How does a small protein grip a surface where greasy and charged side chains sit side by side? The target, a ferritin-like domain-containing protein from a Geodermatophilaceae bacterium, offers a largely helical site with leucines and alanines among polar neighbours. A binder has to cover the hydrocarbon without stranding the charges. All structures and binding effects here are computer predictions, not laboratory measurements.

The target: MRGCSDERRRIASGAPEPSIAGDAWRGGRAGPVVSEAEIEGLQAALRAEHSAIWGYGIVGSSISPETRSVVRDIDAAHRARRDELADLIRLRGSDPDPAEANYELPFPVGDPAGALQLAALLEAGVAQGYAFAVSQATTQRAKGFALAALTDAALRQTSWRQLSGVAPVTPEFPGL

The starting 67-residue minibinder: MTIEEFLEELTEVAEALFEQMLEILAKNDMSPEEKEEMTKRFWDDMRDYFFDAVLEFIEEQEKKRKQ

The predicted pose of the binder on its target:
Amino acid sequence: MRGCSDERRRIASGAPEPSIAGDAWRGGRAGPVVSEAEIEGLQAALRAEHSAIWGYGIVGSSISPETRSVVRDIDAAHRARRDELADLIRLRGSDPDPAEANYELPFPVGDPAGALQLAALLEAGVAQGYAFAVSQATTQRAKGFALAALTDAALRQTSWRQLSGVAPVTPEFPGL
Amino acid sequence: MTIEEFLEELTEVAEALFEQMLEILAKNDMSPEEKEEMTKRFWDDMRDYFFDAVLEFIEEQEKKRKQ
């Protein structure tokens, strides 16, 4: 053990004690130590991804034909994130939470306008799940992963909201 | 400010900038390929901006907790 945190604690206290750490917190909570809080953050993000994957099935069935390829690509991105989360959780010694058997729509979805609204809502929920994961992360790997995923979800939310404000769908859909 | 409010603010900024870009595209009579390329570049730049802005926000929140 190198005792880097020990050294910082000793410096802060003025003591020349060479090793040991176990300080309360230093920006270094992103060190190699995994906590139950980090796992809970990853599980929350995973549950958000499960919900989004379910919801994108409904988005895909109701979206305009010209937007289906974008929906398919985003669905694949959520499935990739889900698999990465499951791997991260297993590496930390925990079992990934399974998807629910059923989910409830927050509003009826039966046309392209409703599909766009649902897609934006799903990405907002995913961004919130990853924001929680970032706040709970104690390792750089989990923090970096969750931050990148949060950014992607927030950007996709923006793209979906922009598309719903412009009635004609253009083939130049952004956000990938 | 909460992370939710911050993300909403970022979204509103990006929406406004995207509308400005659309006005530029309409004014210049660009080809479909040029519009697609400019749109891709816009969203790539916004992704970098979002990443940096979110990271700064999270780091600032962490500093406040330590004070």

The binder meets the site with two helices. The first runs past the target's Thr158, Arg161 and Gln162, while the second covers its Leu147, Leu150 and Leu155. Each mutant is compared with the current lead, initially this starting design.

According to the structural model, Thr11Ile greatly increases binding. The binder's threonine hydrogen-bonds to the target's Thr158 and leans against Arg161. Isoleucine gives up that bond but touches both residues and adds Gln157. Polar side chains have carbon-rich stretches too, and a larger hydrophobic group probably covers them better. Although the binder's Glu4 also loses its hydrogen bond to the target's Gln128, this mutant becomes the current lead.

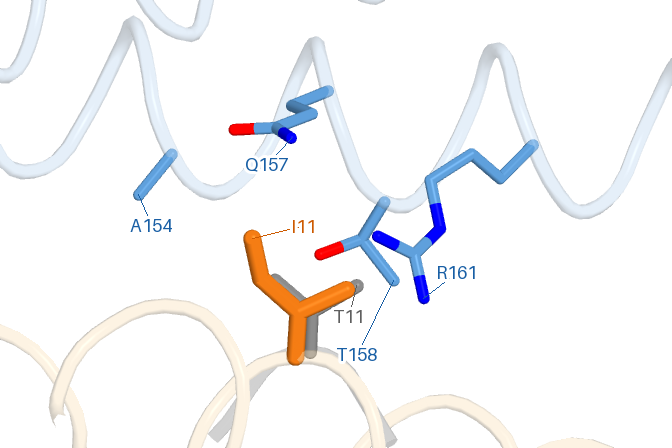
Thr11Ile, with the old side chain in gray, the new one in orange, and the target's Ala154, Gln157, Thr158 and Arg161 in blue. Here and below, any dashes link polar atoms that lie close in one sampled model; only those that persist from model to model count as bonds in the text.

With Glu15Gly and Trp43Glu installed, the binder is predicted to be far inferior. Glycine drops a salt bridge to the target's Arg161. Glutamate only grazes the surface where tryptophan lay against the target's Leu155, Thr158 and Pro174 and hydrogen-bonded to the Glu172 backbone. The binder moves, and the blame cannot be divided between the swaps.

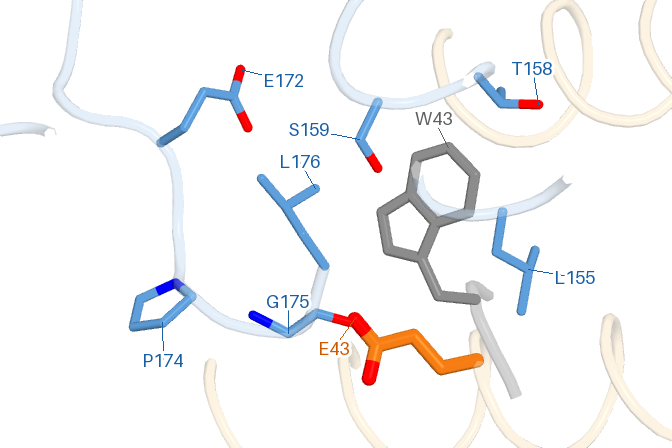
Trp43Glu near the target's Leu155, Thr158, Glu172 and Pro174.

If the binder receives Glu8Lys, Phe18Leu and Phe51Leu, it is expected to bind less strongly. Lysine replaces a salt-bridge partner of the target's Arg161 with a like charge that finds no lasting contact. Leu18 still touches the target's Gln162, and Leu51 keeps Leu147 while trading Ala148 for Thr151. The charge reversal is a plausible culprit, but it is not tested alone.

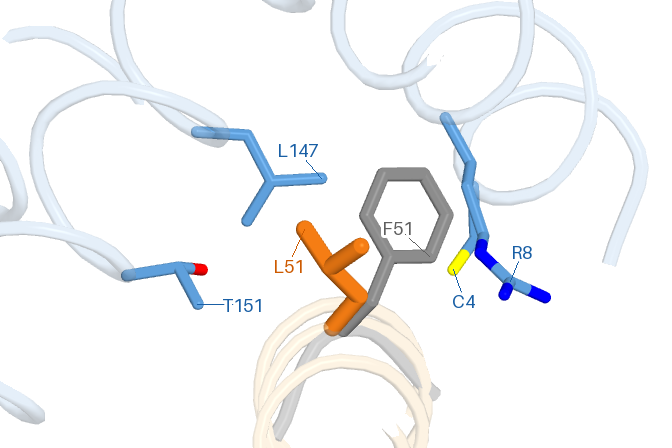
Phe51Leu with the target's Leu147 and Thr151, the old binder overlaid on the new pose.

In the model, Trp43Phe sharply decreases binding. Phenylalanine is aromatic too, but it is smaller and lacks tryptophan's ring NH. It merely brushes the target's Leu155 and Ser159, and as the binder resettles, its Ile11 loses Thr158 and Arg161. The larger ring seems to steady the whole interface.

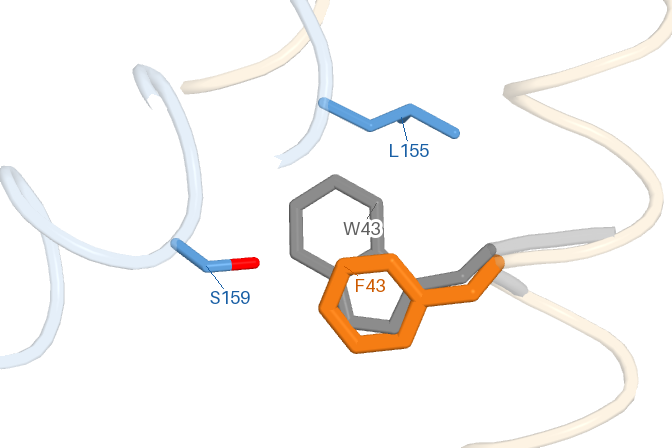
Trp43Phe with the target's Leu155 and Ser159, the old binder overlaid on the new pose.

With Phe18Ala, Glu19Gln and Lys40Ile in place, the prediction is an inferior binder. Alanine hardly reaches the target's Gln162, which phenylalanine rested against, and the binder's Glu15 loses its contact there too. Positions 19 and 40 have little hold on the target before or after. Lost bulk at 18 may be responsible, though the other swaps could contribute.

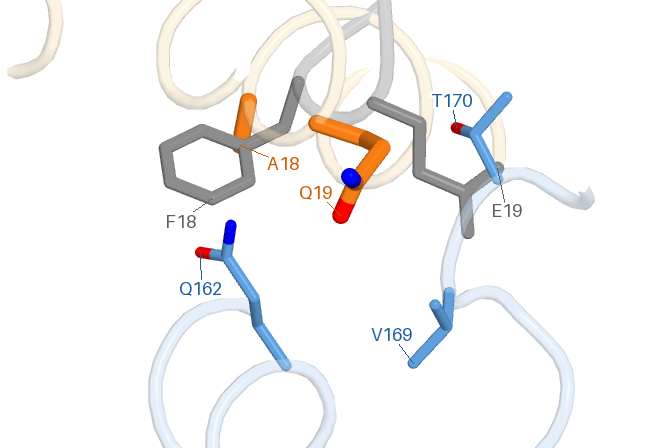
Glu19Gln and Phe18Ala near the target's Gln162, Val169 and Thr170.

Given Ile11Glu, the binder is expected to hold the target less strongly. Glutamate forms a salt bridge with the target's Arg161, but it lets go of Gln157, and the binder's Glu8 and Glu15 both lose their own bridges to that arginine. The new charge apparently displaces existing partners while sacrificing hydrophobic cover. Isoleucine stays.

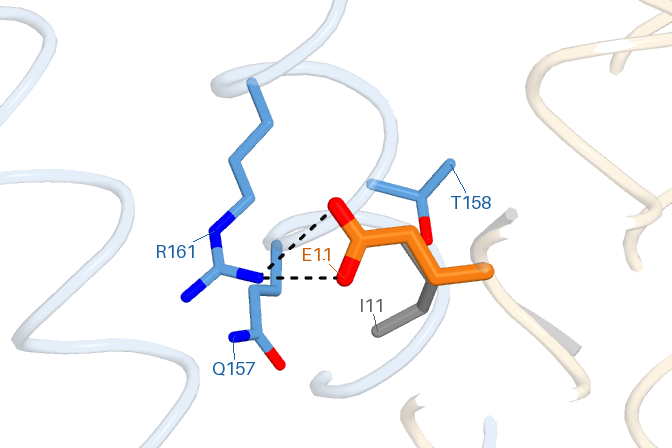
Ile11Glu with the target's Gln157, Thr158 and Arg161, the old binder overlaid on the new pose.

According to the model, Glu9Gln with Phe18Leu increases binding. Position 9 has no consistent target contact either way. Leu18 keeps the target's Gln162 and adds Pro174, while the binder's Trp43 now hydrogen-bonds to the Pro174 backbone and touches Gly175. Leucine may fit beside this loop more comfortably than a rigid ring, though the removed charge could also matter. Both swaps join the current lead.

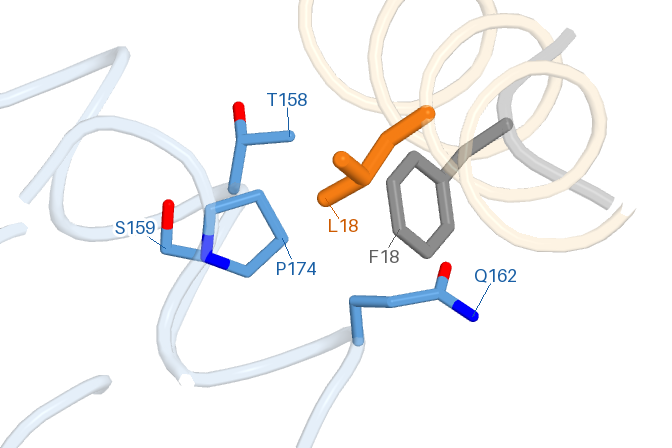
Phe18Leu among the target's Thr158, Ser159, Gln162 and Pro174.

With Ile3Val, Phe51Trp and Glu62Ala installed, the modelled binder is much poorer. Valine retreats from the target's Ala131, and alanine drops a faint contact with Ser135 and Lys143. Trp51 meets the target's Leu147 and Ala148, just as phenylalanine did, so its extra bulk finds no new partner. The binder shifts and its Trp43 loses the loop hydrogen bond, but no single swap can be blamed.

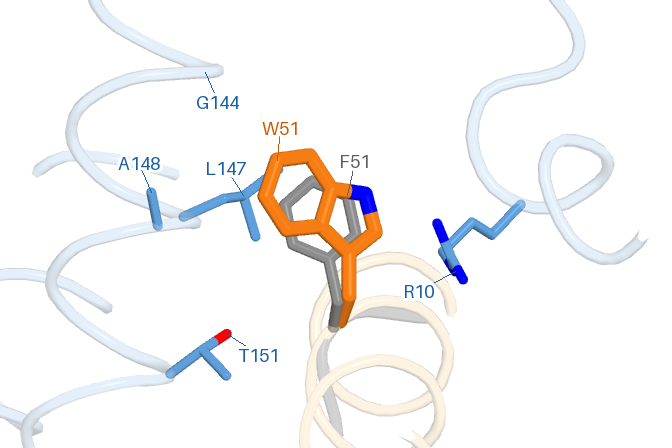
Phe51Trp near the target's Leu147, Ala148 and Thr151, the old binder overlaid on the new pose.

If the binder is changed by Phe50Trp, it is predicted to bind far less strongly. Tryptophan keeps phenylalanine's contacts with the target's Ala154 and Leu155 and even adds Thr151. However, the binder is displaced, and its Trp43 comes away from the target's Pro174. The bigger ring probably acts as a wedge in a space phenylalanine already fills.

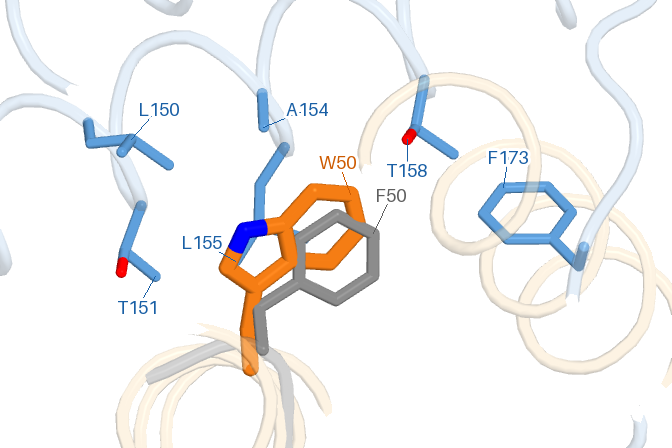
Phe50Trp beside the target's Thr151, Ala154 and Leu155.

The model has Trp43Ser greatly decreasing binding. Tryptophan spans the target's Leu155, Ser159, Pro174 and Gly175, whereas little serine only skims Leu155 and the binder changes position. As with phenylalanine, a smaller side chain seems unable to link the target's helix and loop.

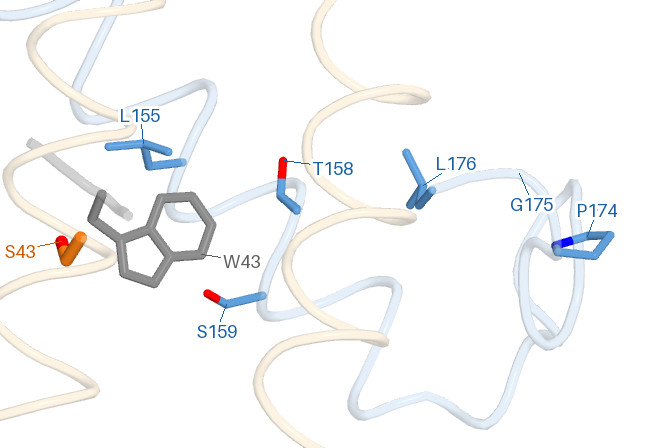
Trp43Ser near the target's Leu155, Ser159, Pro174 and Gly175.

Carrying Glu8Trp, Trp43Leu and Arg47Phe, the binder is predicted to be far worse. These swaps remove the broad ring at 43 and the charges that pair with the target's Arg161 and Asp152. The model cannot place this mutant reliably, so its new contacts are unknown. Added hydrophobicity does not appear to make up for those specific matches.

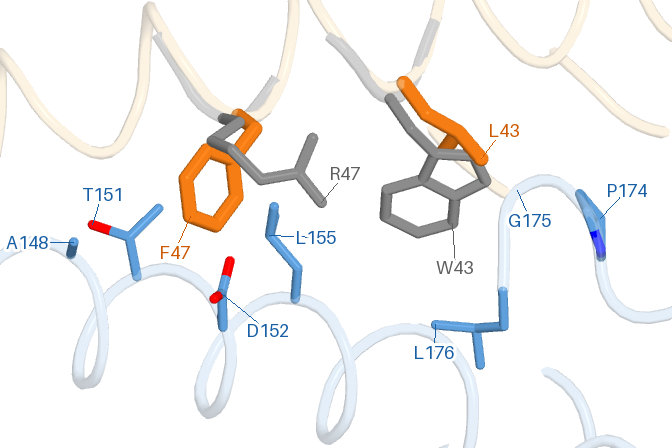
Trp43Leu and Arg47Phe near the target's Asp152, Leu155 and Pro174, the mutant overlaid on the earlier pose.

With Glu12Gln, the binder is expected to bind more strongly. Both side chains only brush the target's Arg161. The binder moves, and its Trp43 actually loses Pro174 and Gly175, including the hydrogen bond, which suggests that this bond is dispensable. The contacts do not explain the gain, but the mutant becomes the current lead.

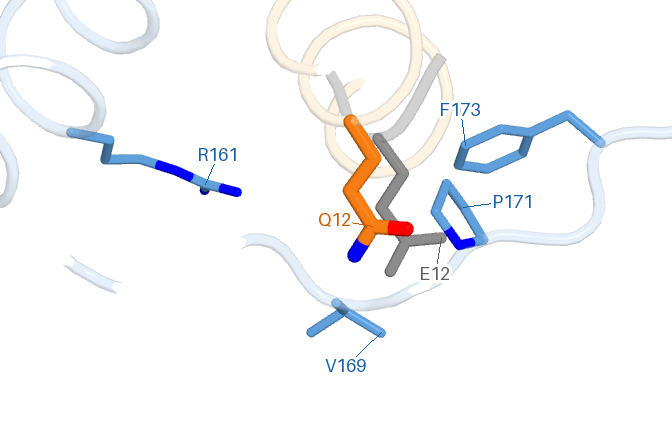
Glu12Gln near the target's Arg161, Val169, Pro171 and Phe173.

According to the model, Glu15Gly, Ala16Gly and Val54Ile together increase binding. Gly15 gives up the salt bridge to the target's Arg161, and position 16 stays clear of the target. Ile54 meets the same Leu147 and Leu150 as valine, perhaps more snugly with its extra carbon. The binder adjusts, bringing its Met46 against the target's Leu155. Credit cannot be assigned, and all three swaps carry forward. Since Gly15 is tolerated here, Trp43Glu looks the likelier cause of their earlier joint setback.

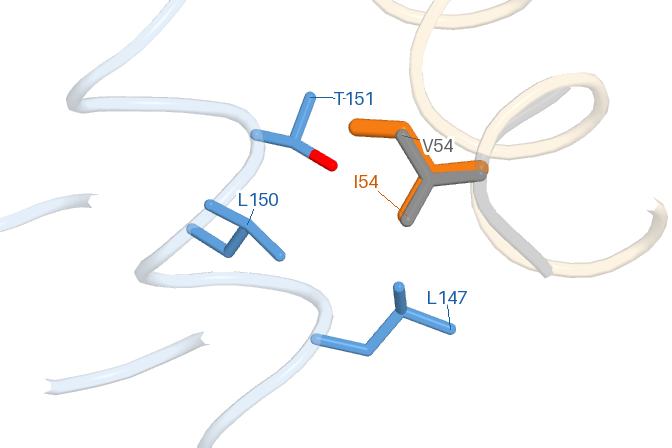
Val54Ile with the target's Leu147, Leu150 and Thr151, the old binder overlaid on the new pose.

With Ala53Lys installed, the binder is predicted to be roughly equivalent. Neither side chain keeps a contact with the target, so the new charge presumably sits in water. The current lead keeps alanine.

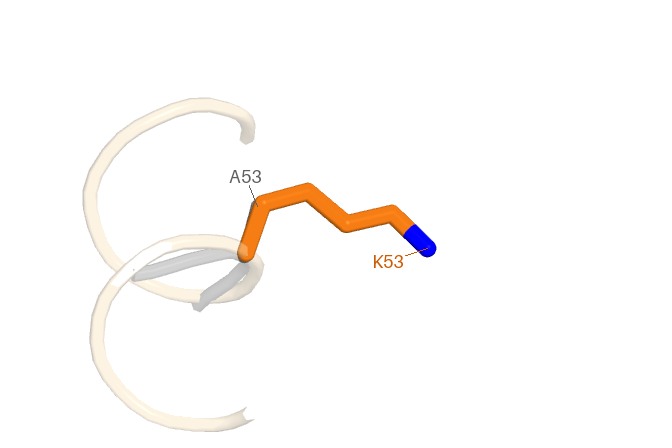
Ala53Lys, with no target residue close enough to be drawn.

If the binder takes Met46Gln and Arg47Lys, it is expected to bind about as strongly. Lysine preserves arginine's salt bridge to the target's Asp152 and its contact with Leu155. Glutamine largely releases Leu155, while a shift brings the binder's Trp43 back against the target's Thr158. Either positive side chain seems to serve at 47, and neither swap is kept.

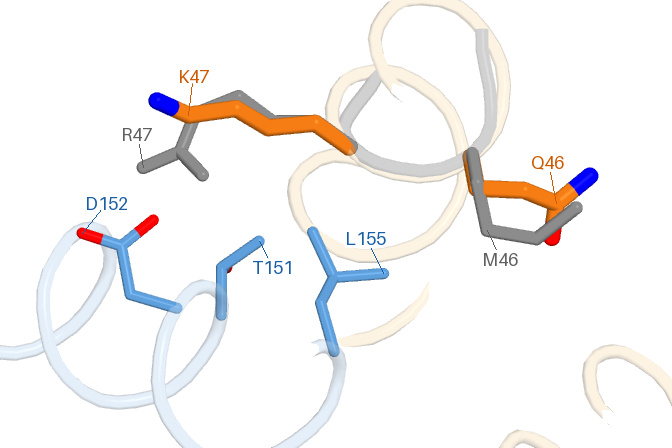
Arg47Lys and Met46Gln with the target's Thr151, Asp152 and Leu155, the old binder overlaid on the new pose.

In the model, Leu55Glu leaves binding essentially unaffected. The binder shifts, but glutamate still lies against the target's Leu147, plausibly through its carbon stem with the charge facing water. The current lead retains leucine.

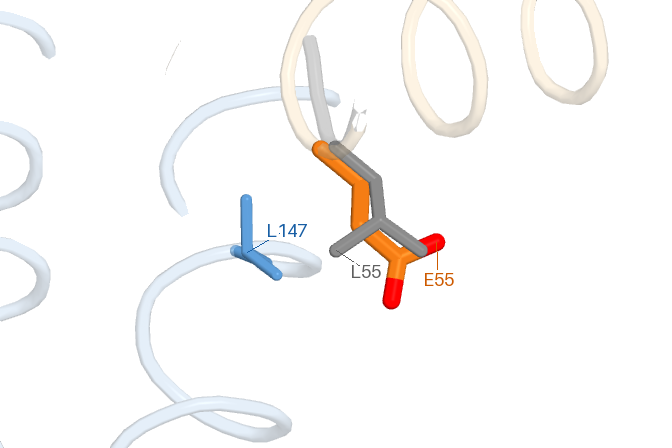
Leu55Glu beside the target's Leu147.

The best design overall combines Glu9Gln, Thr11Ile, Glu12Gln, Glu15Gly, Ala16Gly, Phe18Leu and Val54Ile. It is predicted to bind far better than the start, with a confidently modelled interface.

Its sequence: MTIEEFLEQLIQVAGGLLEQMLEILAKNDMSPEEKEEMTKRFWDDMRDYFFDAILEFIEEQEKKRKQ

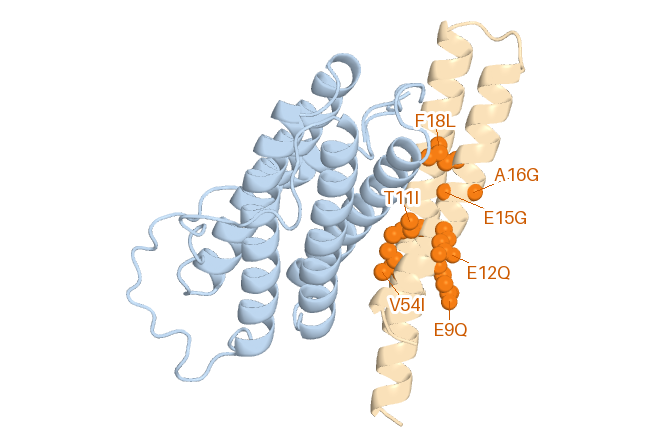
The final complex, with the target pale blue, the binder pale orange and the side chains that differ from the start as orange spheres.

The predictions favor hydrophobic side chains sized to each spot. On the binder's first helix, that means isoleucine at 11 against the target's Gln157, Thr158 and Arg161, and leucine at 18 by Gln162. On the second, it means tryptophan at 43 over the target's Leu155 and adjacent loop, and phenylalanine at 50 against Ala154 and Leu155. The binder's Phe51 and Ile54 cover the target's Leu147, though neither is tested alone.

Around this core, the favored design pairs its Glu8 with the target's Arg161, a positive residue at 47 with Asp152, and its Glu62 with Lys143. Positions 53 and 55 appear to tolerate charge. The predictions argue against shrinking Trp43, enlarging Phe50 or placing glutamate at 11, even when the swap offers an extra contact or a new salt bridge.